# Nanobody variants against a ChrR-like cupin protein

The target is the ChrR-like cupin domain-containing protein from Xaviernesmea oryzae.

Target sequence: MIHQQNLARQWKQTPYPGVAVAILAAYEEGGTQALLHFEAGARLPAHRHPGWESIYILEGSLEINGLIVLQGDHVLLPAGEVHEVVARETCIYMALSQRSGVDIMDDA

Starting nanobody, numbered sequentially along the chain: DVQLVESGGGLVQAGGSLRLSCAASGFTFSKSDMYWGRQAPGKGREWVSGISAVNNFPAYASSVKGRFTISRDNAKNTLYLQMNNLKPEDTALYYCVKAARANIYFGEILSEGDYWGQGTQVTVSS

Structure prediction before any mutation:
């Protein structure tokens, strides 16, 4: 059993402005469970995962491929599905990734 | 094929400095997250420092923060590690590492499938 208390959670900046991450757990097979904190206006470029990704919105809202996803919503992204993520307001969501790593899509 | 060739290791007294270089080929260097790992005698491999492809964002293990500086030159396909104020505990075989994939959670995570060079020995005498 692994217990991570909210008050002891360590948030780290990512290379993406306004995006911070807190790792909750790592899978033996190489996937992770993480919380993402997006400031209003923060974004991730179009990317895809080698496995599935599950996203659960804990606070605020998130725009995924132009669709607004609200607090309490769940999104399942199949392996290989390209998606872009934008927060129009401050957002915290949990991401469960089957496999670690992403392919960043080139700008046209 | 991915090739990573480290150089710049050697013997140095405590408090001294060394600069490691890694010549990279066989992949698009500018689009790859890169890092340095090390392995001390009888120990497992340890993540030391990384630099992201996006924004050249650096990260450091707590044991080296403030003493080591990672950098990259995308025009020369070269990764660097400037090591200052070296300690005997820094004695290890130092490896240049290419991340197999980008990682949005960039940091102190060793991933399966990463590519490791042959290593360059750093020995710090007291």
């Amino acid at each position: 059993m692994i217990h991570q208390q909210n008050l002891a959670r360590q948030w780290k900046q990512t290379p993406y402005p306004g995006v911070a991450v807190a790792i909750l757990a790592a899978y033996e097979e190489g996937g992770t469970q993480a919380l993402l904190h997006f400031e209003a206006g923060a974004r991730l470029p179009a990317h895809r995962h080698p496995g599935w990704e599950s996203i659960y919105i804990l606070e605020g809202s998130l725009e995924i491929n132009g669709l607004i996803v609200l607090q309490g919503d769940h999104v399942l992204l199949p392996a290989g599905e390209v998606h872009e993520v934008v927060a129009r307001e401050t957002c915290i969501y949990m991401a469960l990734s089957q496999r670690s790593g992403v392919d960043i899509m080139d700008d046209a | 094929d991915v090739q990573l060739v480290e150089s710049g290791g050697g013997l140095v007294q405590a408090g001294g400095s060394l600069r490691l270089s890694c010549a990279a080929s066989g992949f698009t260097f500018s689009k790859s997250d890169m890092y340095w790992g090390r392995q001390a005698p009888g120990k497992g491999r340890e993540w030391v420092s990384g630099i992201s492809a996006v924004n050249n964002f650096p990260a450091y293990a707590s044991s080296v923060k403030g003493r080591f500086t990672i950098s990259r030159d995308n025009a020369k396909n070269t990764l660097y590690l400037q090591m200052n104020n070296l300690k005997p505990e820094d004695t290890a075989l130092y490896y240049c590492v290419k991340a197999a994939r980008a990682n949005i959670y960039f940091g102190e995570i060793l991933s399966e499938g990463d590519y490791w060079g042959q290593g360059t020995q750093v020995t710090v005498s007291s």

All structures and binding effects described here are inferred by computation, not observed in experiments.

## Serine 52 to arginine, tyrosine 105 to methionine

Together, these substitutions are predicted to be severely damaging. In the parent sequence, Ser52 in CDR2 touches target Pro15, and Tyr105 in CDR3 rests on the target's nonpolar Val21, Ile23, Ala34 and Leu36. The variant cannot be placed reliably, and either substitution could be responsible.

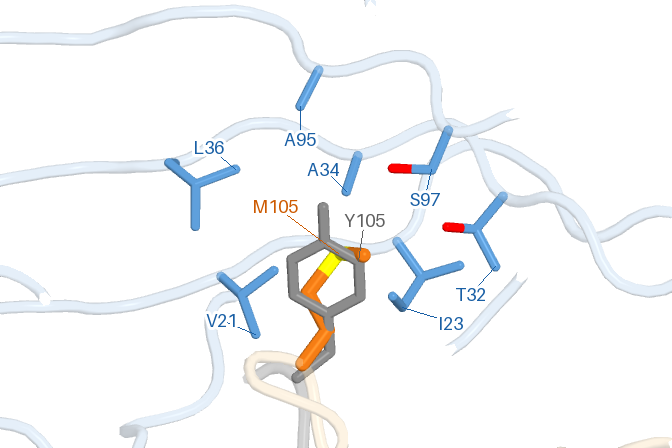
Tyrosine 105 to methionine near target Val21, Ile23, Ala34 and Leu36, with the old side chain gray, the new one orange and target residues blue. Dashes in these pictures mark polar contacts in a single prediction; the text counts only contacts that most of the models share.

## Serine 52 to tyrosine, isoleucine 104 to tryptophan

This variant comes out ahead in the prediction and becomes the parent sequence. Tyr52 offers target Pro15 an aromatic face, a common partner for proline. In CDR3, Trp104 keeps isoleucine's contacts with target Tyr16, Leu44, His47 and Val102 and also reaches target Pro45 and Ile104, although binder Tyr105 loses target Ala34 and Leu36. Neither substitution can be credited from this variant alone.

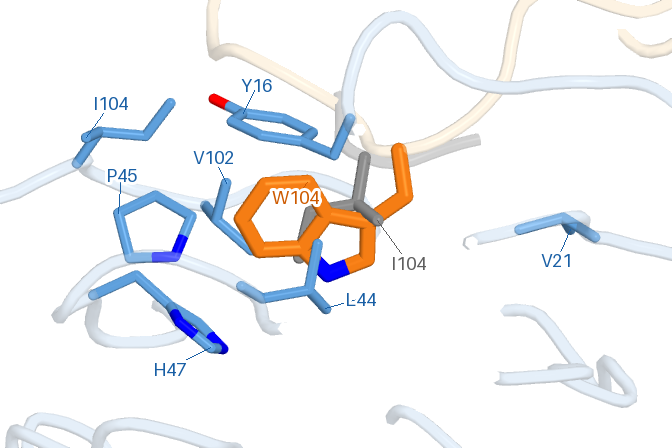
Isoleucine 104 to tryptophan among target Tyr16, Leu44, Pro45, His47, Val102 and Ile104.

## Tyrosine 52 to arginine

With arginine here, the nanobody is far less likely to bind, by the model. The tyrosine ring against target Pro15 is gone, and no dependable binding arrangement emerges. A long, charged side chain probably suits this nonpolar contact poorly.

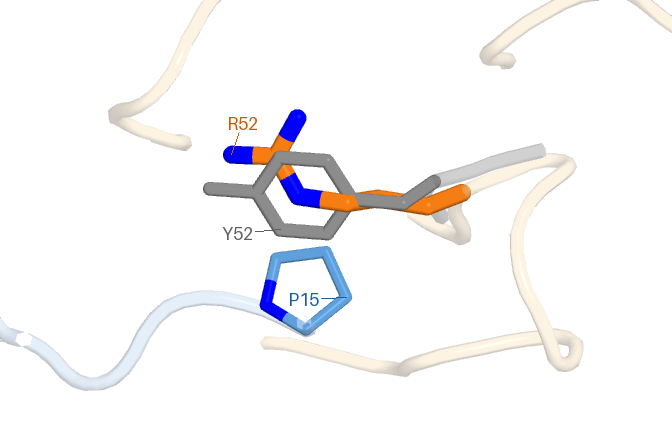
Tyrosine 52 to arginine beside target Pro15.

## Valine 54 to methionine, glycine 107 to tryptophan

The pair is computed to be unfavorable. Met54 in CDR2 touches target Pro15 and Tyr16, as valine does. Trp107 in CDR3 reaches target Ile23, Thr32 and Ala34, where glycine has no lasting contact. The added contact brings no net benefit, but the cost cannot be assigned to either position.

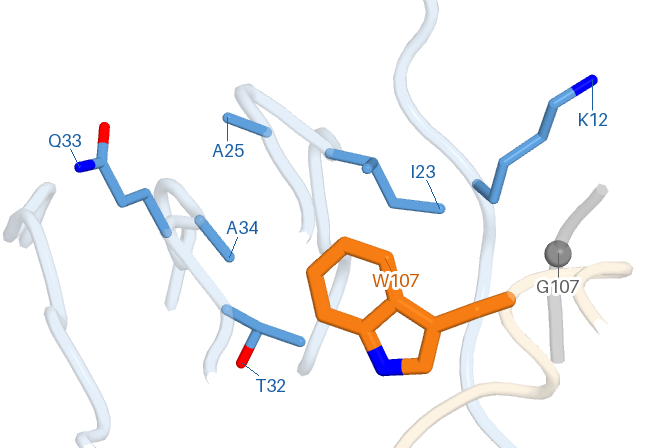
Glycine 107 to tryptophan near target Ile23, Thr32 and Ala34.

## Glycine 107 to proline

Proline is predicted to be advantageous and is carried forward. Like glycine, it has no persistent target contact, so the benefit may come from stiffening CDR3. Nearby, binder Tyr105 gains a hydrogen bond to target Thr32, while binder Asn103 trades its hydrogen bond to the backbone of target Gly101 for simple contact.

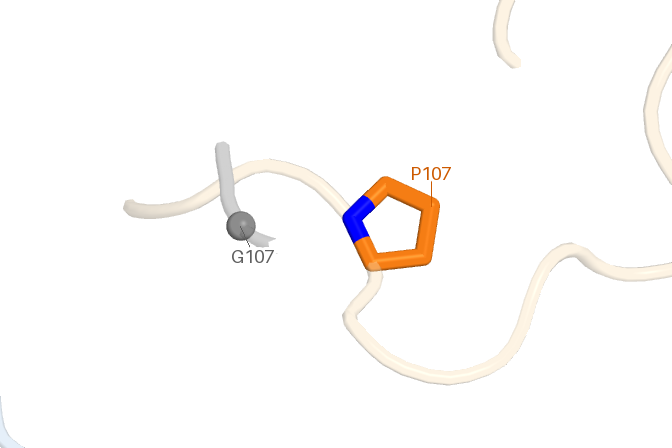
Glycine 107 to proline, with the old binder laid onto the new pose and no target residue close enough to draw.

## Serine 111 to leucine

The model makes this variant more likely to bind, and it becomes the parent sequence. Ser111 in CDR3 has no stable partner, whereas leucine lies against target Glu28. Binder Glu112 also gains a backbone-to-backbone hydrogen bond with Glu28, suggesting that leucine helps seat this stretch against the target loop.

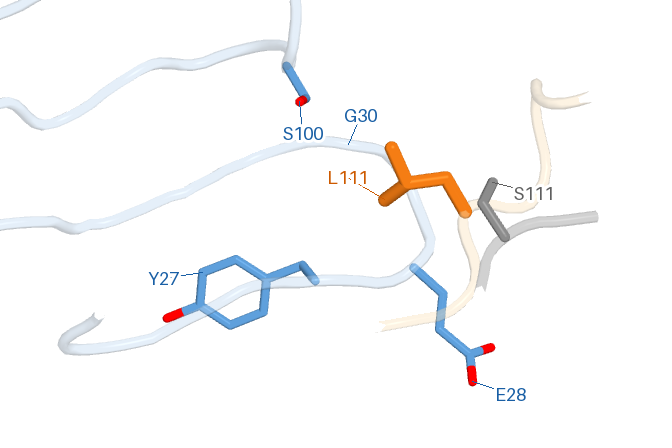
Serine 111 to leucine near target Tyr27, Glu28, Gly30 and Ser100.

## Proline 107 to tyrosine

This substitution is predicted to be very harmful. Tyrosine presses against target Ile23, Thr32 and Ser100, which proline only grazes, but binder Asn103, Tyr105 and Ile109 lose target Gly101, Ala34 and Tyr27, respectively. The bulky ring may displace its neighbors, in line with the earlier variant carrying tryptophan here.

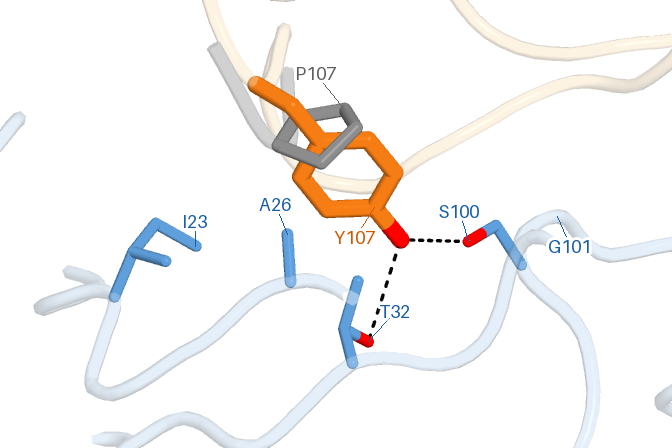
Proline 107 to tyrosine near target Ile23, Thr32 and Ser100.

## Phenylalanine 106 to isoleucine, leucine 111 to proline

The variant falls far behind in the prediction. Phe106 in CDR3 only brushes target Ile23 and Leu111 meets target Glu28, but neither replacement holds a contact. Binder Glu112 also loses its backbone hydrogen bond to Glu28. Proline may distort this segment, though isoleucine could share the blame.

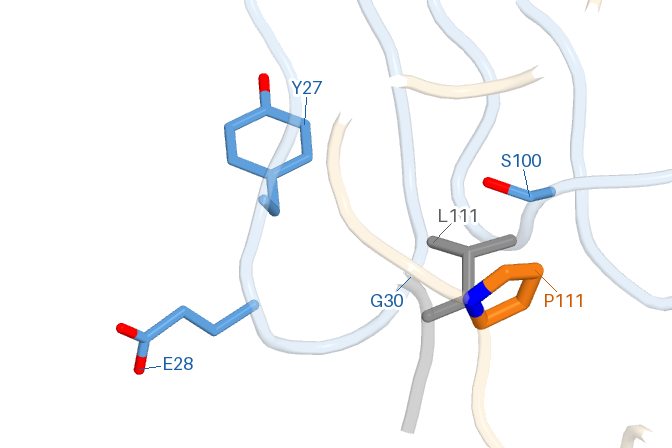
Leucine 111 to proline near target Tyr27 and Glu28.

## Tyrosine 105 to proline

Proline at this position is computed to be strongly unfavorable. Tyrosine covers target Val21, Ile23 and Ala34 and hydrogen-bonds to target Thr32, whereas the variant has no credible placement. Proline lacks both the reach and the hydroxyl, and its backbone restriction may add to the cost.

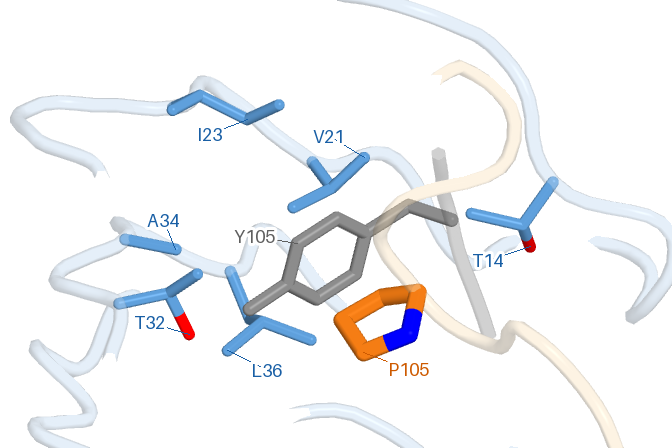
Tyrosine 105 to proline near target Val21, Ile23, Thr32 and Ala34.

## Valine 54 to isoleucine

Isoleucine is predicted to be tolerated, with no clear gain, so valine stays. Valine now touches only target Pro15, and isoleucine extends to target Tyr16. That extra reach appears to matter little.

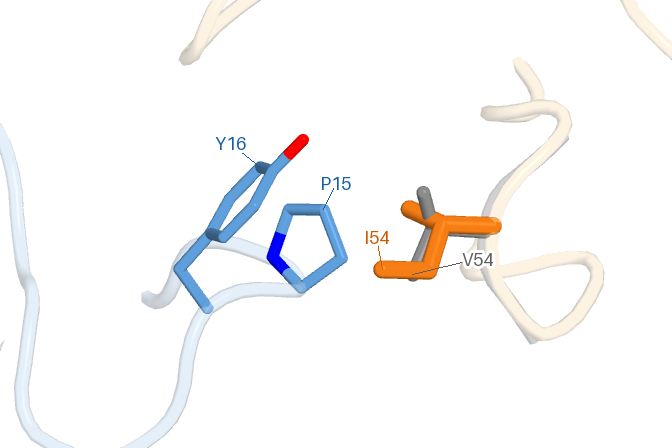
Valine 54 to isoleucine beside target Pro15 and Tyr16.

## Tyrosine 52 to glutamate, arginine 101 to tyrosine

These substitutions leave the nanobody much less likely to bind, by the model. In the parent sequence, Tyr52 meets target Pro15, while Arg101 in CDR3 lies along target Pro50 and Gly101 and forms a salt bridge with target Asp103. The variant finds no reliable fit. Putting charge beside Pro15 and removing the salt bridge are both plausible causes.

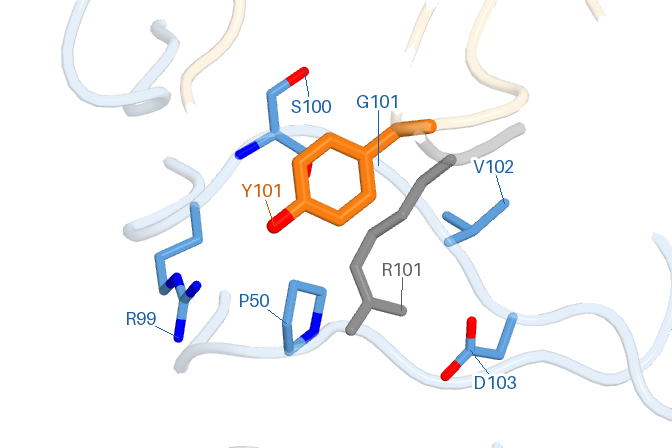
Arginine 101 to tyrosine near target Pro50, Gly101 and Asp103, with the variant laid onto the earlier design's pose.

## Tyrosine 52 to phenylalanine

The change is predicted to be harmless but no real improvement, and tyrosine is retained. Both rings sit against target Pro15, so the hydroxyl seems dispensable.

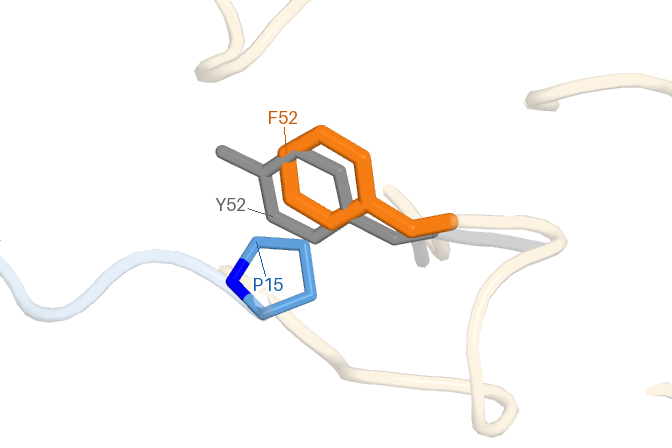
Tyrosine 52 to phenylalanine beside target Pro15.

## Asparagine 103 to methionine

Methionine comes out behind in the prediction. It does not maintain the contact that this CDR3 asparagine makes with target Gly101, and binder Tyr105 loses both target Ile23 and its hydrogen bond to target Thr32. The shorter, polar asparagine may help keep the loop aligned.

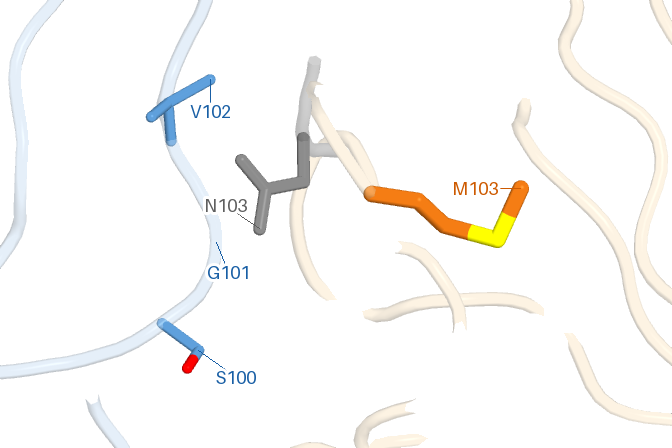
Asparagine 103 to methionine near target Ser100, Gly101 and Val102.

## Alanine 102 to tryptophan, glutamate 112 to lysine

This combination is predicted to be highly damaging. Both CDR3 positions keep their backbone hydrogen bonds, to target Val102 and Glu28 respectively. Trp102 adds contact with target Val102 and Ile104, and Lys112 replaces a like-charge approach to Glu28 with a salt bridge to target Glu29. These apparently attractive contacts do not explain the result.

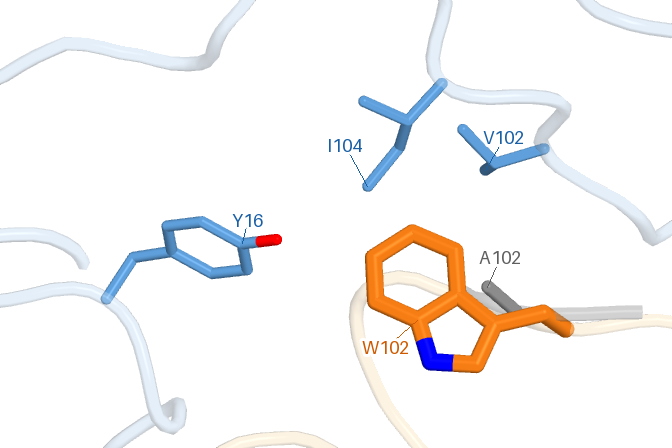
Alanine 102 to tryptophan near target Tyr16, Val102 and Ile104.

## Tryptophan 104 to isoleucine

The return to isoleucine is predicted to be helpful and enters the parent sequence. It gives up target Pro45 and Ile104 but keeps target Tyr16, Leu44, His47 and Val102. Binder Ala102 now touches target Val102 and Ile104, and binder Tyr105 regains target Leu36, so the smaller side chain may let its neighbors settle closer. This suggests that Tyr52 drove the earlier paired gain, although the surrounding sequence has since changed.

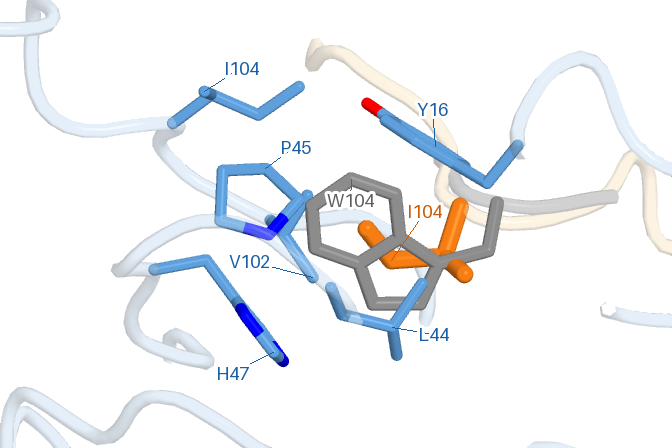
Tryptophan 104 to isoleucine among target Tyr16, Leu44, His47 and Val102.

## Glutamate 108 to alanine

Alanine is computed to be very unfavorable. Glu108 in CDR3 forms a salt bridge with target Lys12, which alanine cannot do, and the variant's position on the target becomes uncertain. The charge pair probably anchors the loop.

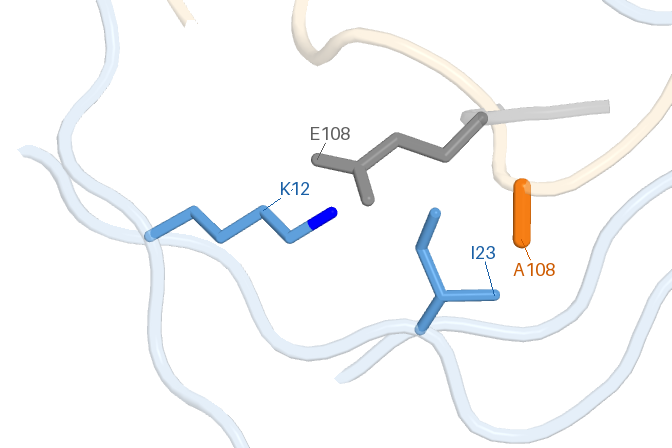
Glutamate 108 to alanine near target Lys12 and Ile23.

## Tyrosine 105 to phenylalanine, phenylalanine 106 to arginine

The prediction puts this variant far behind. Phe105 keeps target Val21 and Leu36 but loses Ile23, Ala34 and the hydrogen bond to Thr32. Arg106 meets target Ala26 and Thr32, where phenylalanine only skims Ile23. The nanobody shifts, breaking the hydrogen bond from the backbone of its framework Tyr60 to target Lys12. The missing hydroxyl and the new charge cannot be judged separately.

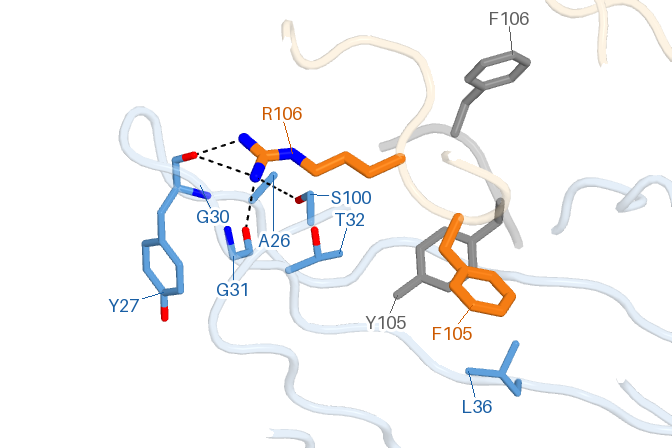
Tyrosine 105 to phenylalanine and phenylalanine 106 to arginine near target Ala26, Thr32 and Leu36.

## What the predictions favor

Best sequence overall: DVQLVESGGGLVQAGGSLRLSCAASGFTFSKSDMYWGRQAPGKGREWVSGIYAVNNFPAYASSVKGRFTISRDNAKNTLYLQMNNLKPEDTALYYCVKAARANIYFPEILLEGDYWGQGTQVTVSS

This design carries serine 52 to tyrosine, glycine 107 to proline and serine 111 to leucine. It comes out far ahead of the start in the prediction, with a confidently modelled interface.

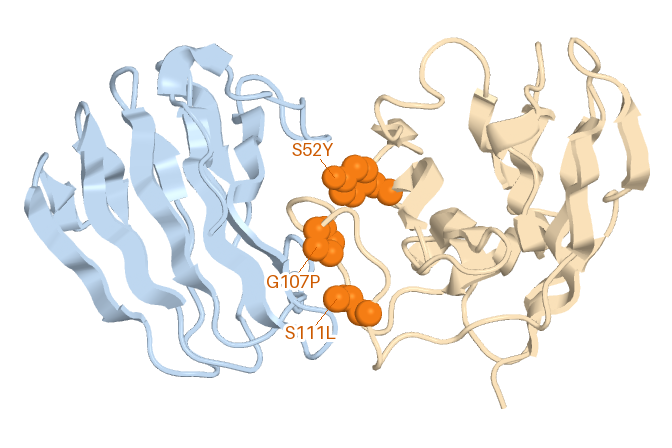
The final complex, with the target pale blue, the binder pale orange and side chains that differ from the start as orange spheres.

CDR3 carries most of the interface. The predictions favor isoleucine over tryptophan at binder position 104, among target Tyr16, Leu44, His47 and Val102. They favor tyrosine at 105, covering the nonpolar strand surface and hydrogen-bonding to target Thr32. Binder Glu108 supplies a negative charge for target Lys12, and binder Arg101, never changed alone, supplies a positive one for target Asp103.

Around these anchors, the model prefers asparagine at binder position 103, compact proline at 107 and leucine at 111. Backbone hydrogen bonds join binder Ala102 and Glu112 to target Val102 and Glu28. In CDR2, target Pro15 is suited by tyrosine or phenylalanine at 52 and valine or isoleucine at 54, with binder Phe57 alongside.

The predictions argue against charge at binder position 52, proline at 105, a large aromatic ring at 107 and loss of the acid at 108. Added contact often brings no predicted benefit here, especially when neighboring residues lose their own.